The binder covers a mixed surface on an actinomycete integrase: a hydrophobic strand and the loop leading into it, beside a helix that presents glutamates, an arginine and leucines. All structures here are modelled, and every effect on binding comes from calculation rather than measurement.

Target sequence: MAACKAVRGMTREELLALPVAVDLDTANKALTIGRSTGYALAKRGEYPVTVLKLGNAYRVVTEELHRLLGVTVGGGAGGTGLAA

Starting antibody Fv: VH: EVQLQESGPSLVKPSQTLSLTCSVTGDSFRLSPVSWIRKFPGNKLEYMGYISLNGQAYYHPSLKSRISITRDTSKNQHYLQLSSVTTEDTATYYCANSPLGYWGEGTLVTVSA VL: DIVLTQSPATLSVTPGDSVSLSCRASQSISKRLHWYQQKSHESPRLLIKYTKYLQSGIPSRFSGSGSGTDFTLSINSVETEDFGMYFCQQSKSNTFTFGGGTKLEIK

A model of the two together, with the target as the first chain:
Amino acid sequence: MAACKAVRGMTREELLALPVAVDLDTANKALTIGRSTGYALAKRGEYPVTVLKLGNAYRVVTEELHRLLGVTVGGGAGGTGLAA
Amino acid sequence: EVQLQESGPSLVKPSQTLSLTCSVTGDSFRLSPVSWIRKFPGNKLEYMGYISLNGQAYYHPSLKSRISITRDTSKNQHYLQLSSVTTEDTATYYCANSPLGYWGEGTLVTVSA
Amino acid sequence: DIVLTQSPATLSVTPGDSVSLSCRASQSISKRLHWYQQKSHESPRLLIKYTKYLQSGIPSRFSGSGSGTDFTLSINSVETEDFGMYFCQQSKSNTFTFGGGTKLEIK
Repeated sequence: MAACKAVRGMTREELLALPVAVDLDTANKALTIGRSTGYALAKRGEYPVTVLKLGNAYRVVTEELHRLLGVTVGGGAGGTGLAA
Repeated sequence: EVQLQESGPSLVKPSQTLSLTCSVTGDSFRLSPVSWIRKFPGNKLEYMGYISLNGQAYYHPSLKSRISITRDTSKNQHYLQLSSVTTEDTATYYCANSPLGYWGEGTLVTVSA
Repeated sequence: DIVLTQSPATLSVTPGDSVSLSCRASQSISKRLHWYQQKSHESPRLLIKYTKYLQSGIPSRFSGSGSGTDFTLSINSVETEDFGMYFCQQSKSNTFTFGGGTKLEIK
């Protein structure tokens, strides 16, 4: 629930509209992680999703954000424990 | 450092429910949803499922009728229940974080009469 | 389910040899293929994500390549600590699957 976060996050619609890979700032926003904290976690290998280092840039695969946050493109409910 | 530790009984009788706990420490942001994986004798790994941060669980279709993955966010603990076990469920059970980068030590569960 | 077939099942080598381990997917998984090492009595260790991205702390003698259905893990100049099991895993679908593994053992 994005509305209950202390730091800005993303709505389901915004998450589903993301490109296939995003920069670290975008991933931080989705996870409600501050910029400096997100960078430190990525540098230590402790970021909550896979961070790919492409030259000098960090990239995050959007489908991992979707899985972590419980936002699936197919929307299927089979076997999930979501409260309706 | 994120650390995960499995706990629960090491011996379960057929037809009973296997119940395991994964305790997560070193995760101050509580952003490490847990996956469950098991390794059978003979080195075959099977992904069982995970639970997302919003409480949505995803299960391997072959286990869907028998598996439950839940959590208690206040304790930072995650739970696996597998019902109606048989000797074929004998395996080492692991919990791991979402990108499968950090794994617990694993716990061997033997299903035997 | 997407089936991952690893070959060979066992690979016997002398330290210093360079080796390649194969993983073939039953359908295209694009680059969503990941590699793990598991030594005796240890938990699996993530080596490579998304075909070629080496994880922090993994020696540079490990590398990965491939796309679509055919993937390779390469170890340049095998060291004694490298012996153990190697598994591939796909994340194209939410039903993750693992390959059957390749055992890397001392000749």

Numbering runs sequentially along each chain. Antibody residues are marked heavy or light, and all others belong to the target. Each round starts from the best design so far, the incumbent, and is compared with it.

Problem: What follows from heavy F to Q at position 29, in CDR-H1, together with light S to Y at position 91, in CDR-L3?

Solution: Predicted binding is greatly reduced. In the incumbent, heavy F29 rests against target L41, and the light S91 backbone hydrogen-bonds to target R67. The variant cannot be placed reliably, so lost hydrophobic contact and added bulk both remain possible causes.

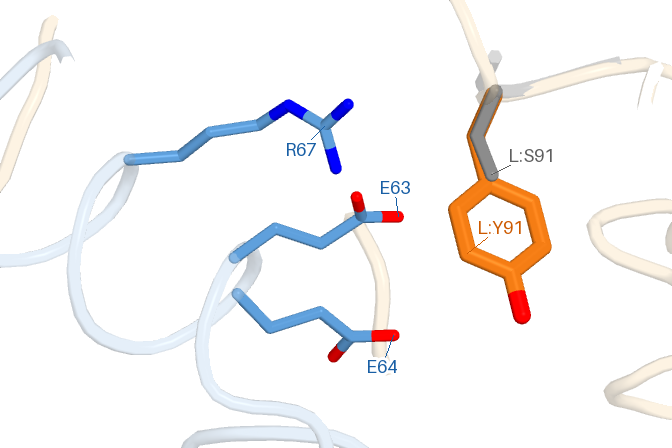
Light S to Y at position 91 is overlaid on the earlier pose, with the old side chain gray, the new one orange, and target E63, E64 and R67 blue. Each close-up shows one of several predicted models, with close polar atoms joined by dashes; the description keeps to bonds found in a majority of the models.

Problem: How does light Y to I at position 50, in CDR-L2, fare?

Solution: It ranks far lower, with no dependable pose. The tyrosine lies across T50, L52, V61 and E64 and hydrogen-bonds to E64. Isoleucine is hydrophobic, but lacks the broad ring and hydroxyl that seem to suit this partly polar patch.

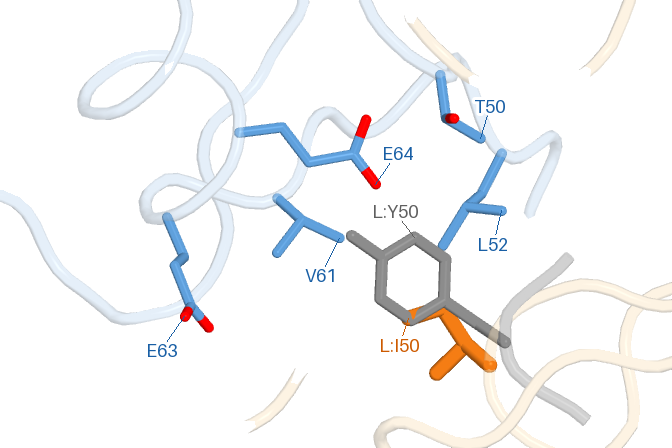
Light Y to I at position 50 appears with target T50, L52, V61 and E64.

Problem: What about light Y to I at position 53, in the same loop?

Solution: The variant is a poorer predicted binder. Tyrosine covers both L52 and L54 on the target strand, whereas isoleucine reaches only L52. The ring's span probably matters.

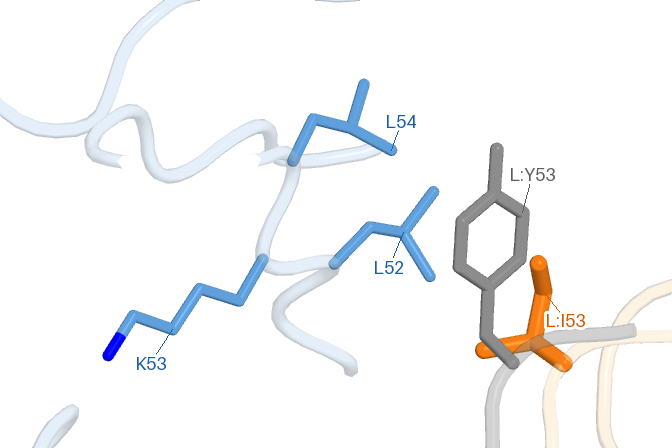
Light Y to I at position 53 is shown beside target L52, K53 and L54.

Problem: What does light K to L at position 49, in the framework, do?

Solution: The calculation strongly disfavors it, and the pose becomes uncertain. Lysine lies against T50, hydrogen-bonds to it and forms a salt bridge with E64. Leucine's side chain can make neither polar interaction, a likely reason for the loss.

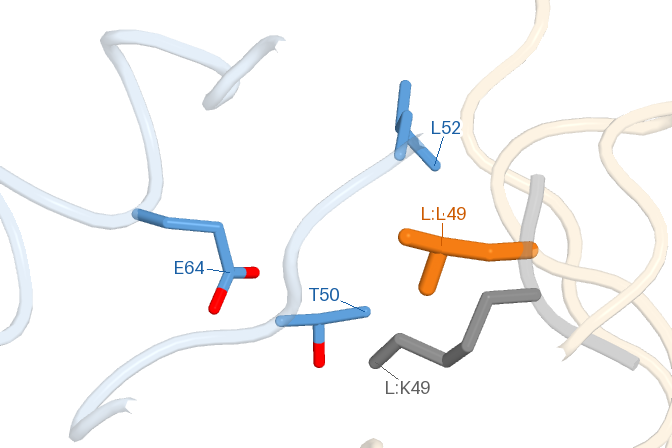
Target T50, L52 and E64 accompany light K to L at position 49.

Problem: Where does heavy S to T at position 98, in CDR-H3, rank when paired with light R to I at position 32, in CDR-L1?

Solution: Far lower. Heavy S98 only grazes P48 and L68, while light R32 forms a salt bridge with E63 that isoleucine cannot make. The missing charge is a plausible cause, but the variant has no reliable pose and the substitutions are not separated.

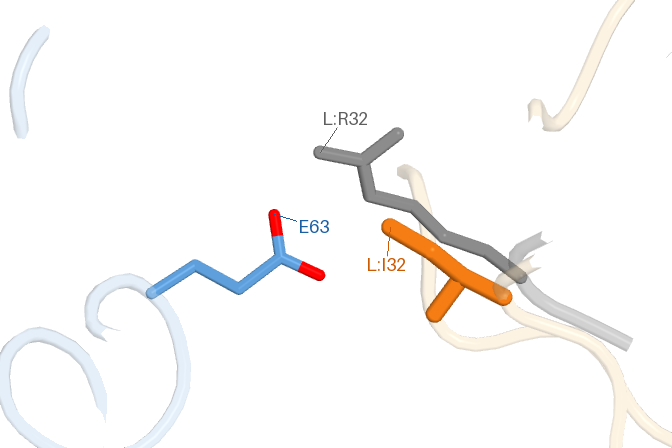
Light R to I at position 32 is overlaid on the earlier pose near target E63.

Problem: What is the effect of light F to P at position 96, in CDR-L3?

Solution: Predicted binding is reduced. Phenylalanine lies against R67, while proline makes no lasting target contact. The pose moves and light N94 loses its hydrogen bond to R67, suggesting that the ring helps hold the arginine among its partners.

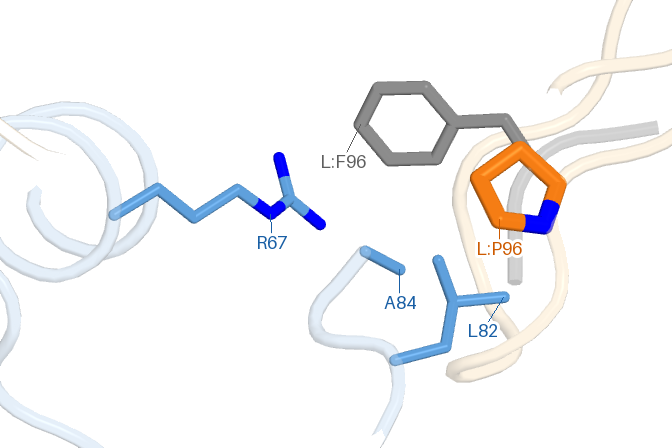
Light F to P at position 96 appears with target R67, L82 and A84.

Problem: And heavy Q to P at position 56, in CDR-H2?

Solution: Predicted binding is essentially unchanged, and the incumbent stays. Proline gives up glutamine's contact with L82, and the backbone bond from light S91 to R67 also disappears. Neither seems decisive here.

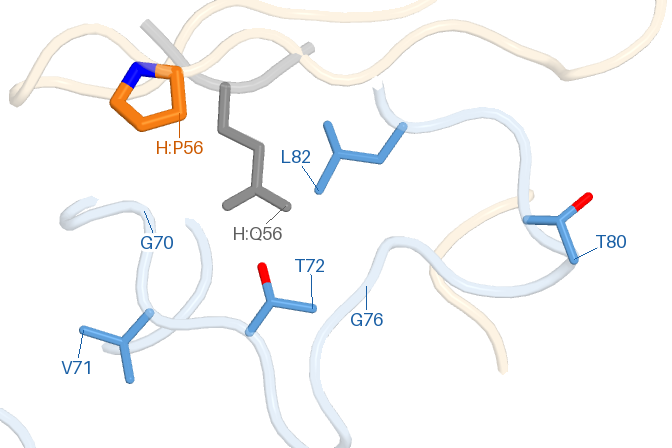
Heavy Q to P at position 56 is drawn near target G70, T80 and L82.

Problem: What comes of heavy N to S at position 54, in CDR-H2, plus light Y to K at position 50?

Solution: The pair ranks much worse and yields no trustworthy pose. Heavy N54 normally hydrogen-bonds to the L69 backbone, which the shorter serine may not reach. Lysine could complement E64 but removes the light Y50 ring. Either substitution could contribute.

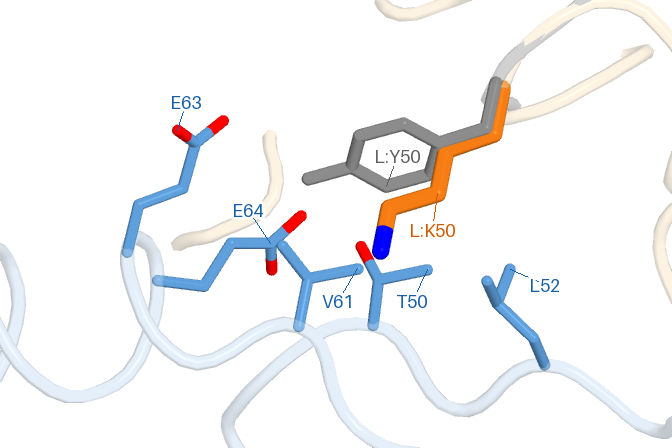
Light Y to K at position 50 is overlaid on the earlier pose beside target T50, L52, V61 and E64.

Problem: How does heavy Y to S at position 59, in CDR-H2, compare?

Solution: It ranks about level and is not kept. The tyrosine has no persistent target contact and serine merely brushes L82, so removing this ring apparently costs little.

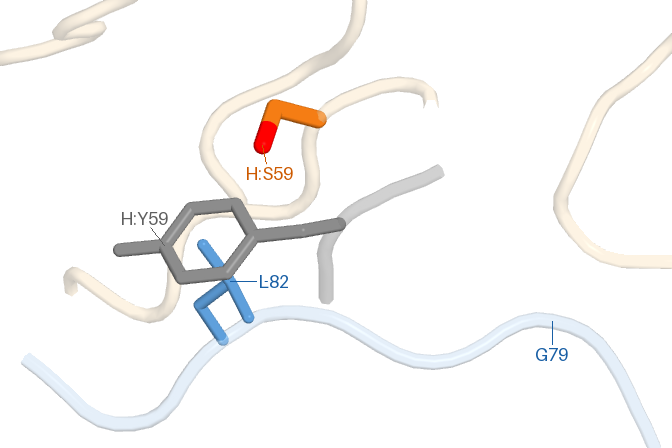
Target G79 and L82 are shown with heavy Y to S at position 59.

Problem: What happens with heavy S to K at position 32, in CDR-H1, and light S to R at position 91?

Solution: Predicted binding is improved, and both substitutions enter the incumbent. Heavy K32 hydrogen-bonds to the E46 backbone, where serine has no regular partner. Light R91 keeps the backbone bond to R67, despite bringing a like charge close to it.

As the pose shifts, light K49 gains a hydrogen bond to the V51 backbone, and the light K92 backbone gains one to R67. In exchange, light K49 loses its salt bridge with E64, and heavy Y50 its bond to the R67 backbone. The new bonds may outweigh these losses, but neither substitution can be credited alone.

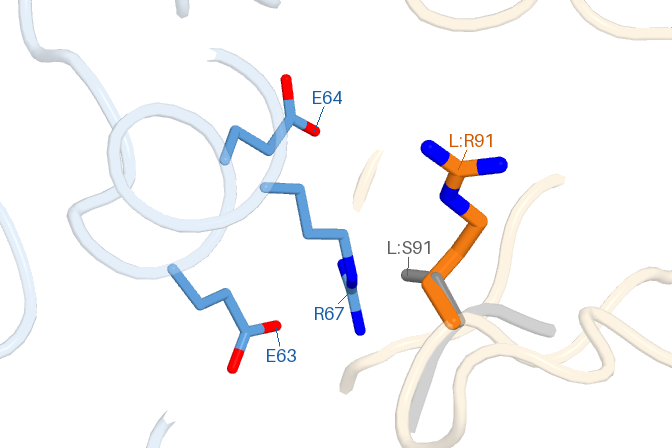
Light S to R at position 91 appears with target E63, E64 and R67.

Problem: On this background, what does light F to Q at position 96 do?

Solution: It makes a much poorer predicted binder. The ring's contact with R67 goes, as does the light N94 bond to that arginine. In the altered pose, light K49 bonds to T50 instead of V51. As with proline, R67 probably misses a flat aromatic face to lie against.

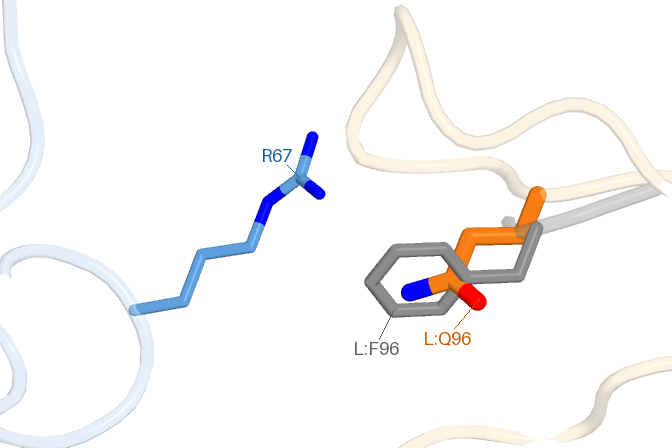
Light F to Q at position 96 is shown beside target R67.

Problem: How does the calculation treat heavy L to K at position 100, in CDR-H3?

Solution: The substitution is disfavored. Leucine has no consistent target contact, whereas lysine rests against E46, though without a salt bridge. Heavy D27 also comes close to E46, and repulsion between these acids may offset the added contact.

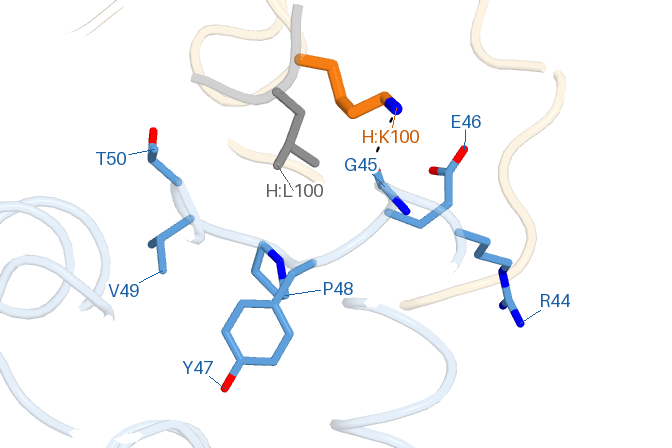
Heavy L to K at position 100 is drawn with target R44 through T50.

Problem: What if heavy L to K at position 100 comes with light R to F at position 32?

Solution: Predicted binding is sharply reduced. In a shifted pose, lysine touches E46 and hydrogen-bonds to the G45 backbone, and light K49 trades its V51 bond for T50. Phenylalanine meets V61 but forfeits the E63 salt bridge. Since the lysine alone costs less, replacing light R32 probably adds to the damage.

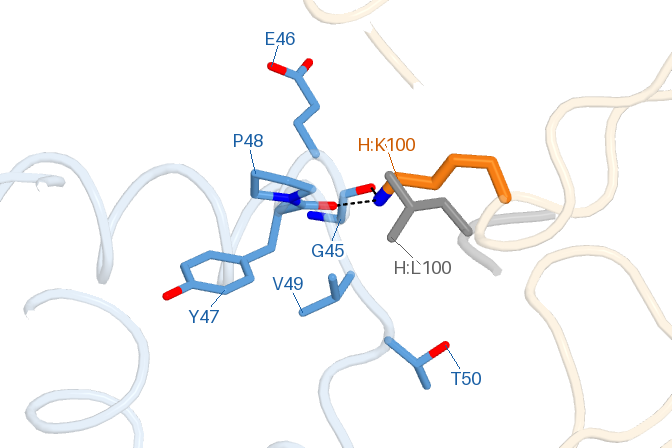
Heavy L to K at position 100 appears with target G45 through T50.

Problem: What results from heavy L to R at position 100 with light F to Y at position 96?

Solution: The design ranks far worse. Arginine lies along E46, Y47 and P48, forming a salt bridge with E46 and a hydrogen bond to its backbone. Tyrosine keeps the R67 contact and adds a hydrogen bond, while heavy R30 and heavy Y102 gain bonds too. The pose moves and light R32 no longer nestles against E63, but the contacts do not readily explain so large a drop.

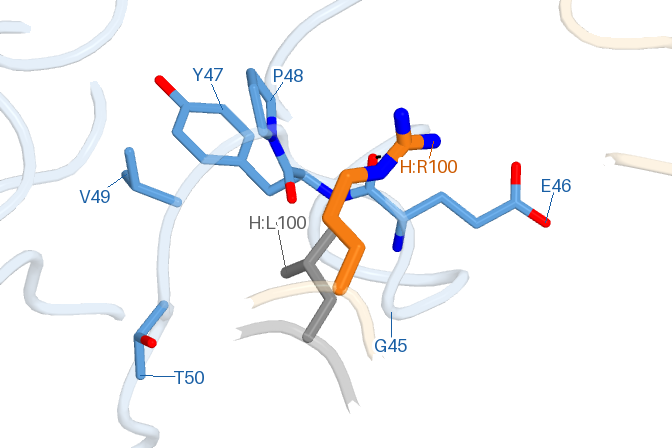
Heavy L to R at position 100 is shown with target G45 through T50.

Problem: Where does light Y to V at position 50 rank?

Solution: Far below the incumbent. Valine retains only L52, giving up T50, V61 and E64, hydrogen bond included. Like isoleucine, it seems too short to span strand and helix.

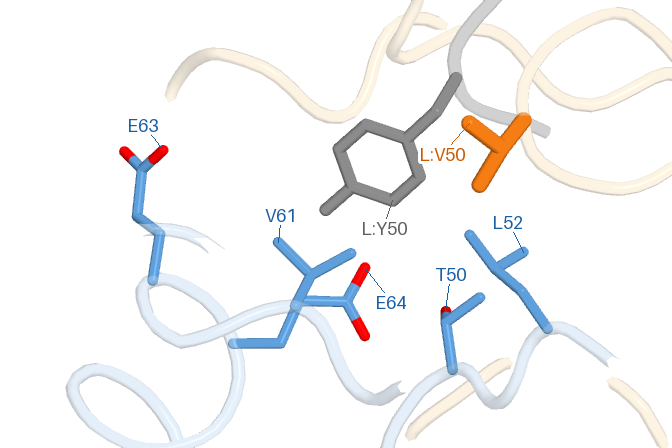
Target T50, L52, V61 and E64 accompany light Y to V at position 50.

Problem: How do heavy R to K at position 30, in CDR-H1, and light R to Q at position 32 fare together?

Solution: They are strongly disfavored. Lysine loses the hydrogen bond from heavy R30 to target T32, and neutral glutamine only skims E63. The pose changes, and the light K92 bond to R67 breaks. The lost salt bridge is again a suspect, though not isolated.

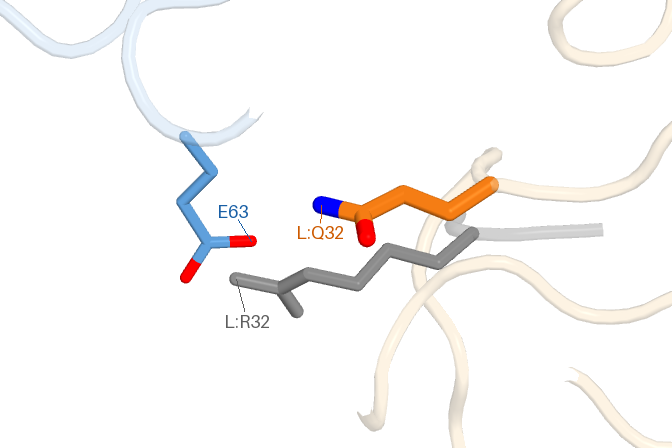
Light R to Q at position 32 is drawn beside target E63.

Problem: What about heavy S to G at position 52, in CDR-H2, with light F to H at position 96?

Solution: This is a far poorer predicted binder. Of serine's faint contacts with R67, L68 and G70, glycine keeps only L68. Histidine scarcely reaches R67, although heavy Y50 regains its bond to that residue's backbone. A smaller, more polar ring may support the arginine less well, and glycine may loosen its own loop.

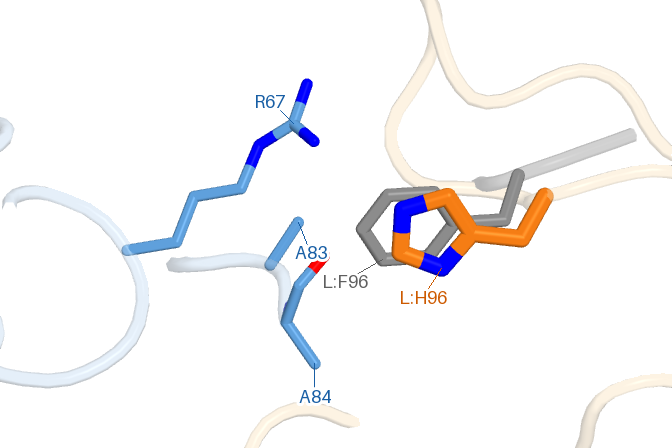
Light F to H at position 96 appears with target R67, A83 and A84.

Problem: What does light S to T at position 93, in CDR-L3, do?

Solution: It ranks higher and is kept. Both residues make only glancing contact with R67, so the contacts do not explain the gain. Threonine's branched side chain might steady the loop.

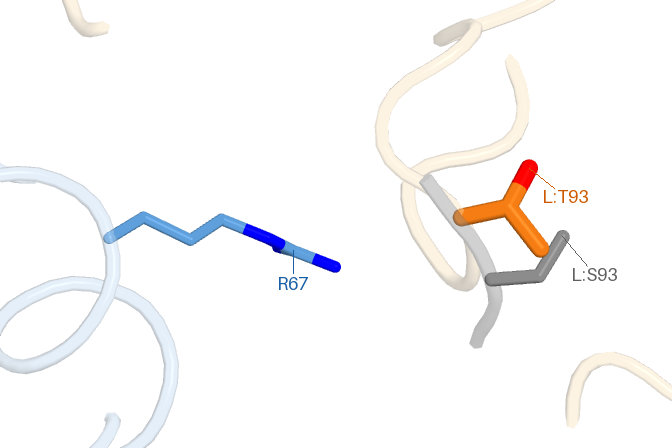
Light S to T at position 93 is shown beside target R67.

The best design overall carries heavy S to K at position 32, light S to R at position 91 and light S to T at position 93. It is a better predicted binder than the start, with an interface modelled at moderate confidence.

Final sequence: VH: EVQLQESGPSLVKPSQTLSLTCSVTGDSFRLKPVSWIRKFPGNKLEYMGYISLNGQAYYHPSLKSRISITRDTSKNQHYLQLSSVTTEDTATYYCANSPLGYWGEGTLVTVSA VL: DIVLTQSPATLSVTPGDSVSLSCRASQSISKRLHWYQQKSHESPRLLIKYTKYLQSGIPSRFSGSGSGTDFTLSINSVETEDFGMYFCQQRKTNTFTFGGGTKLEIK

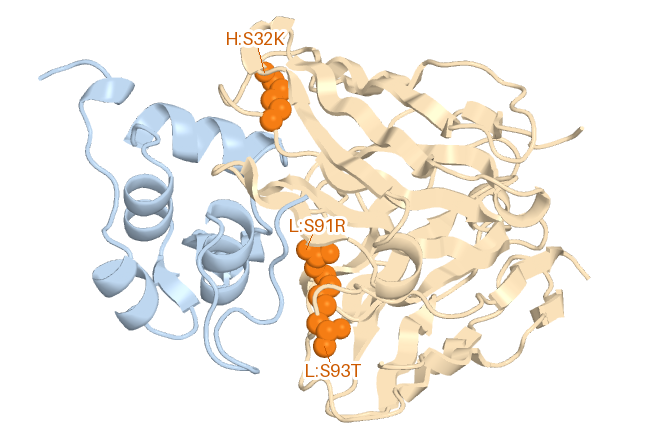
The final complex shows the target in pale blue and the binder in pale orange, with side chains that differ from the start as orange spheres.

The predictions favor a binder that grips this target with light-chain aromatics: light Y50 spanning T50, L52, V61 and E64, light Y53 covering L52 and L54, and light F96 supporting R67. Around them they favor long, basic side chains. Light K49 engages the strand, light R91 pairs with E64 in the final model, and light R32 pairs with E63, although both arginines are tested only in double substitutions. Target R67 also takes hydrogen bonds from light N94 and the backbones of light R91 and light K92.

On the heavy side, the model places hydrophobic residues on hydrophobic patches: heavy F29 and heavy P99 at P48, and heavy P33 and heavy L53 at L68. None is tested alone, while heavy positions 56 and 59 tolerate the substitutions tried.

The calculation argues against trading the light-chain contact rings for smaller or non-aromatic residues, removing the charge at light positions 32 and 49, or adding a positive one at heavy position 100, even when that creates new contacts.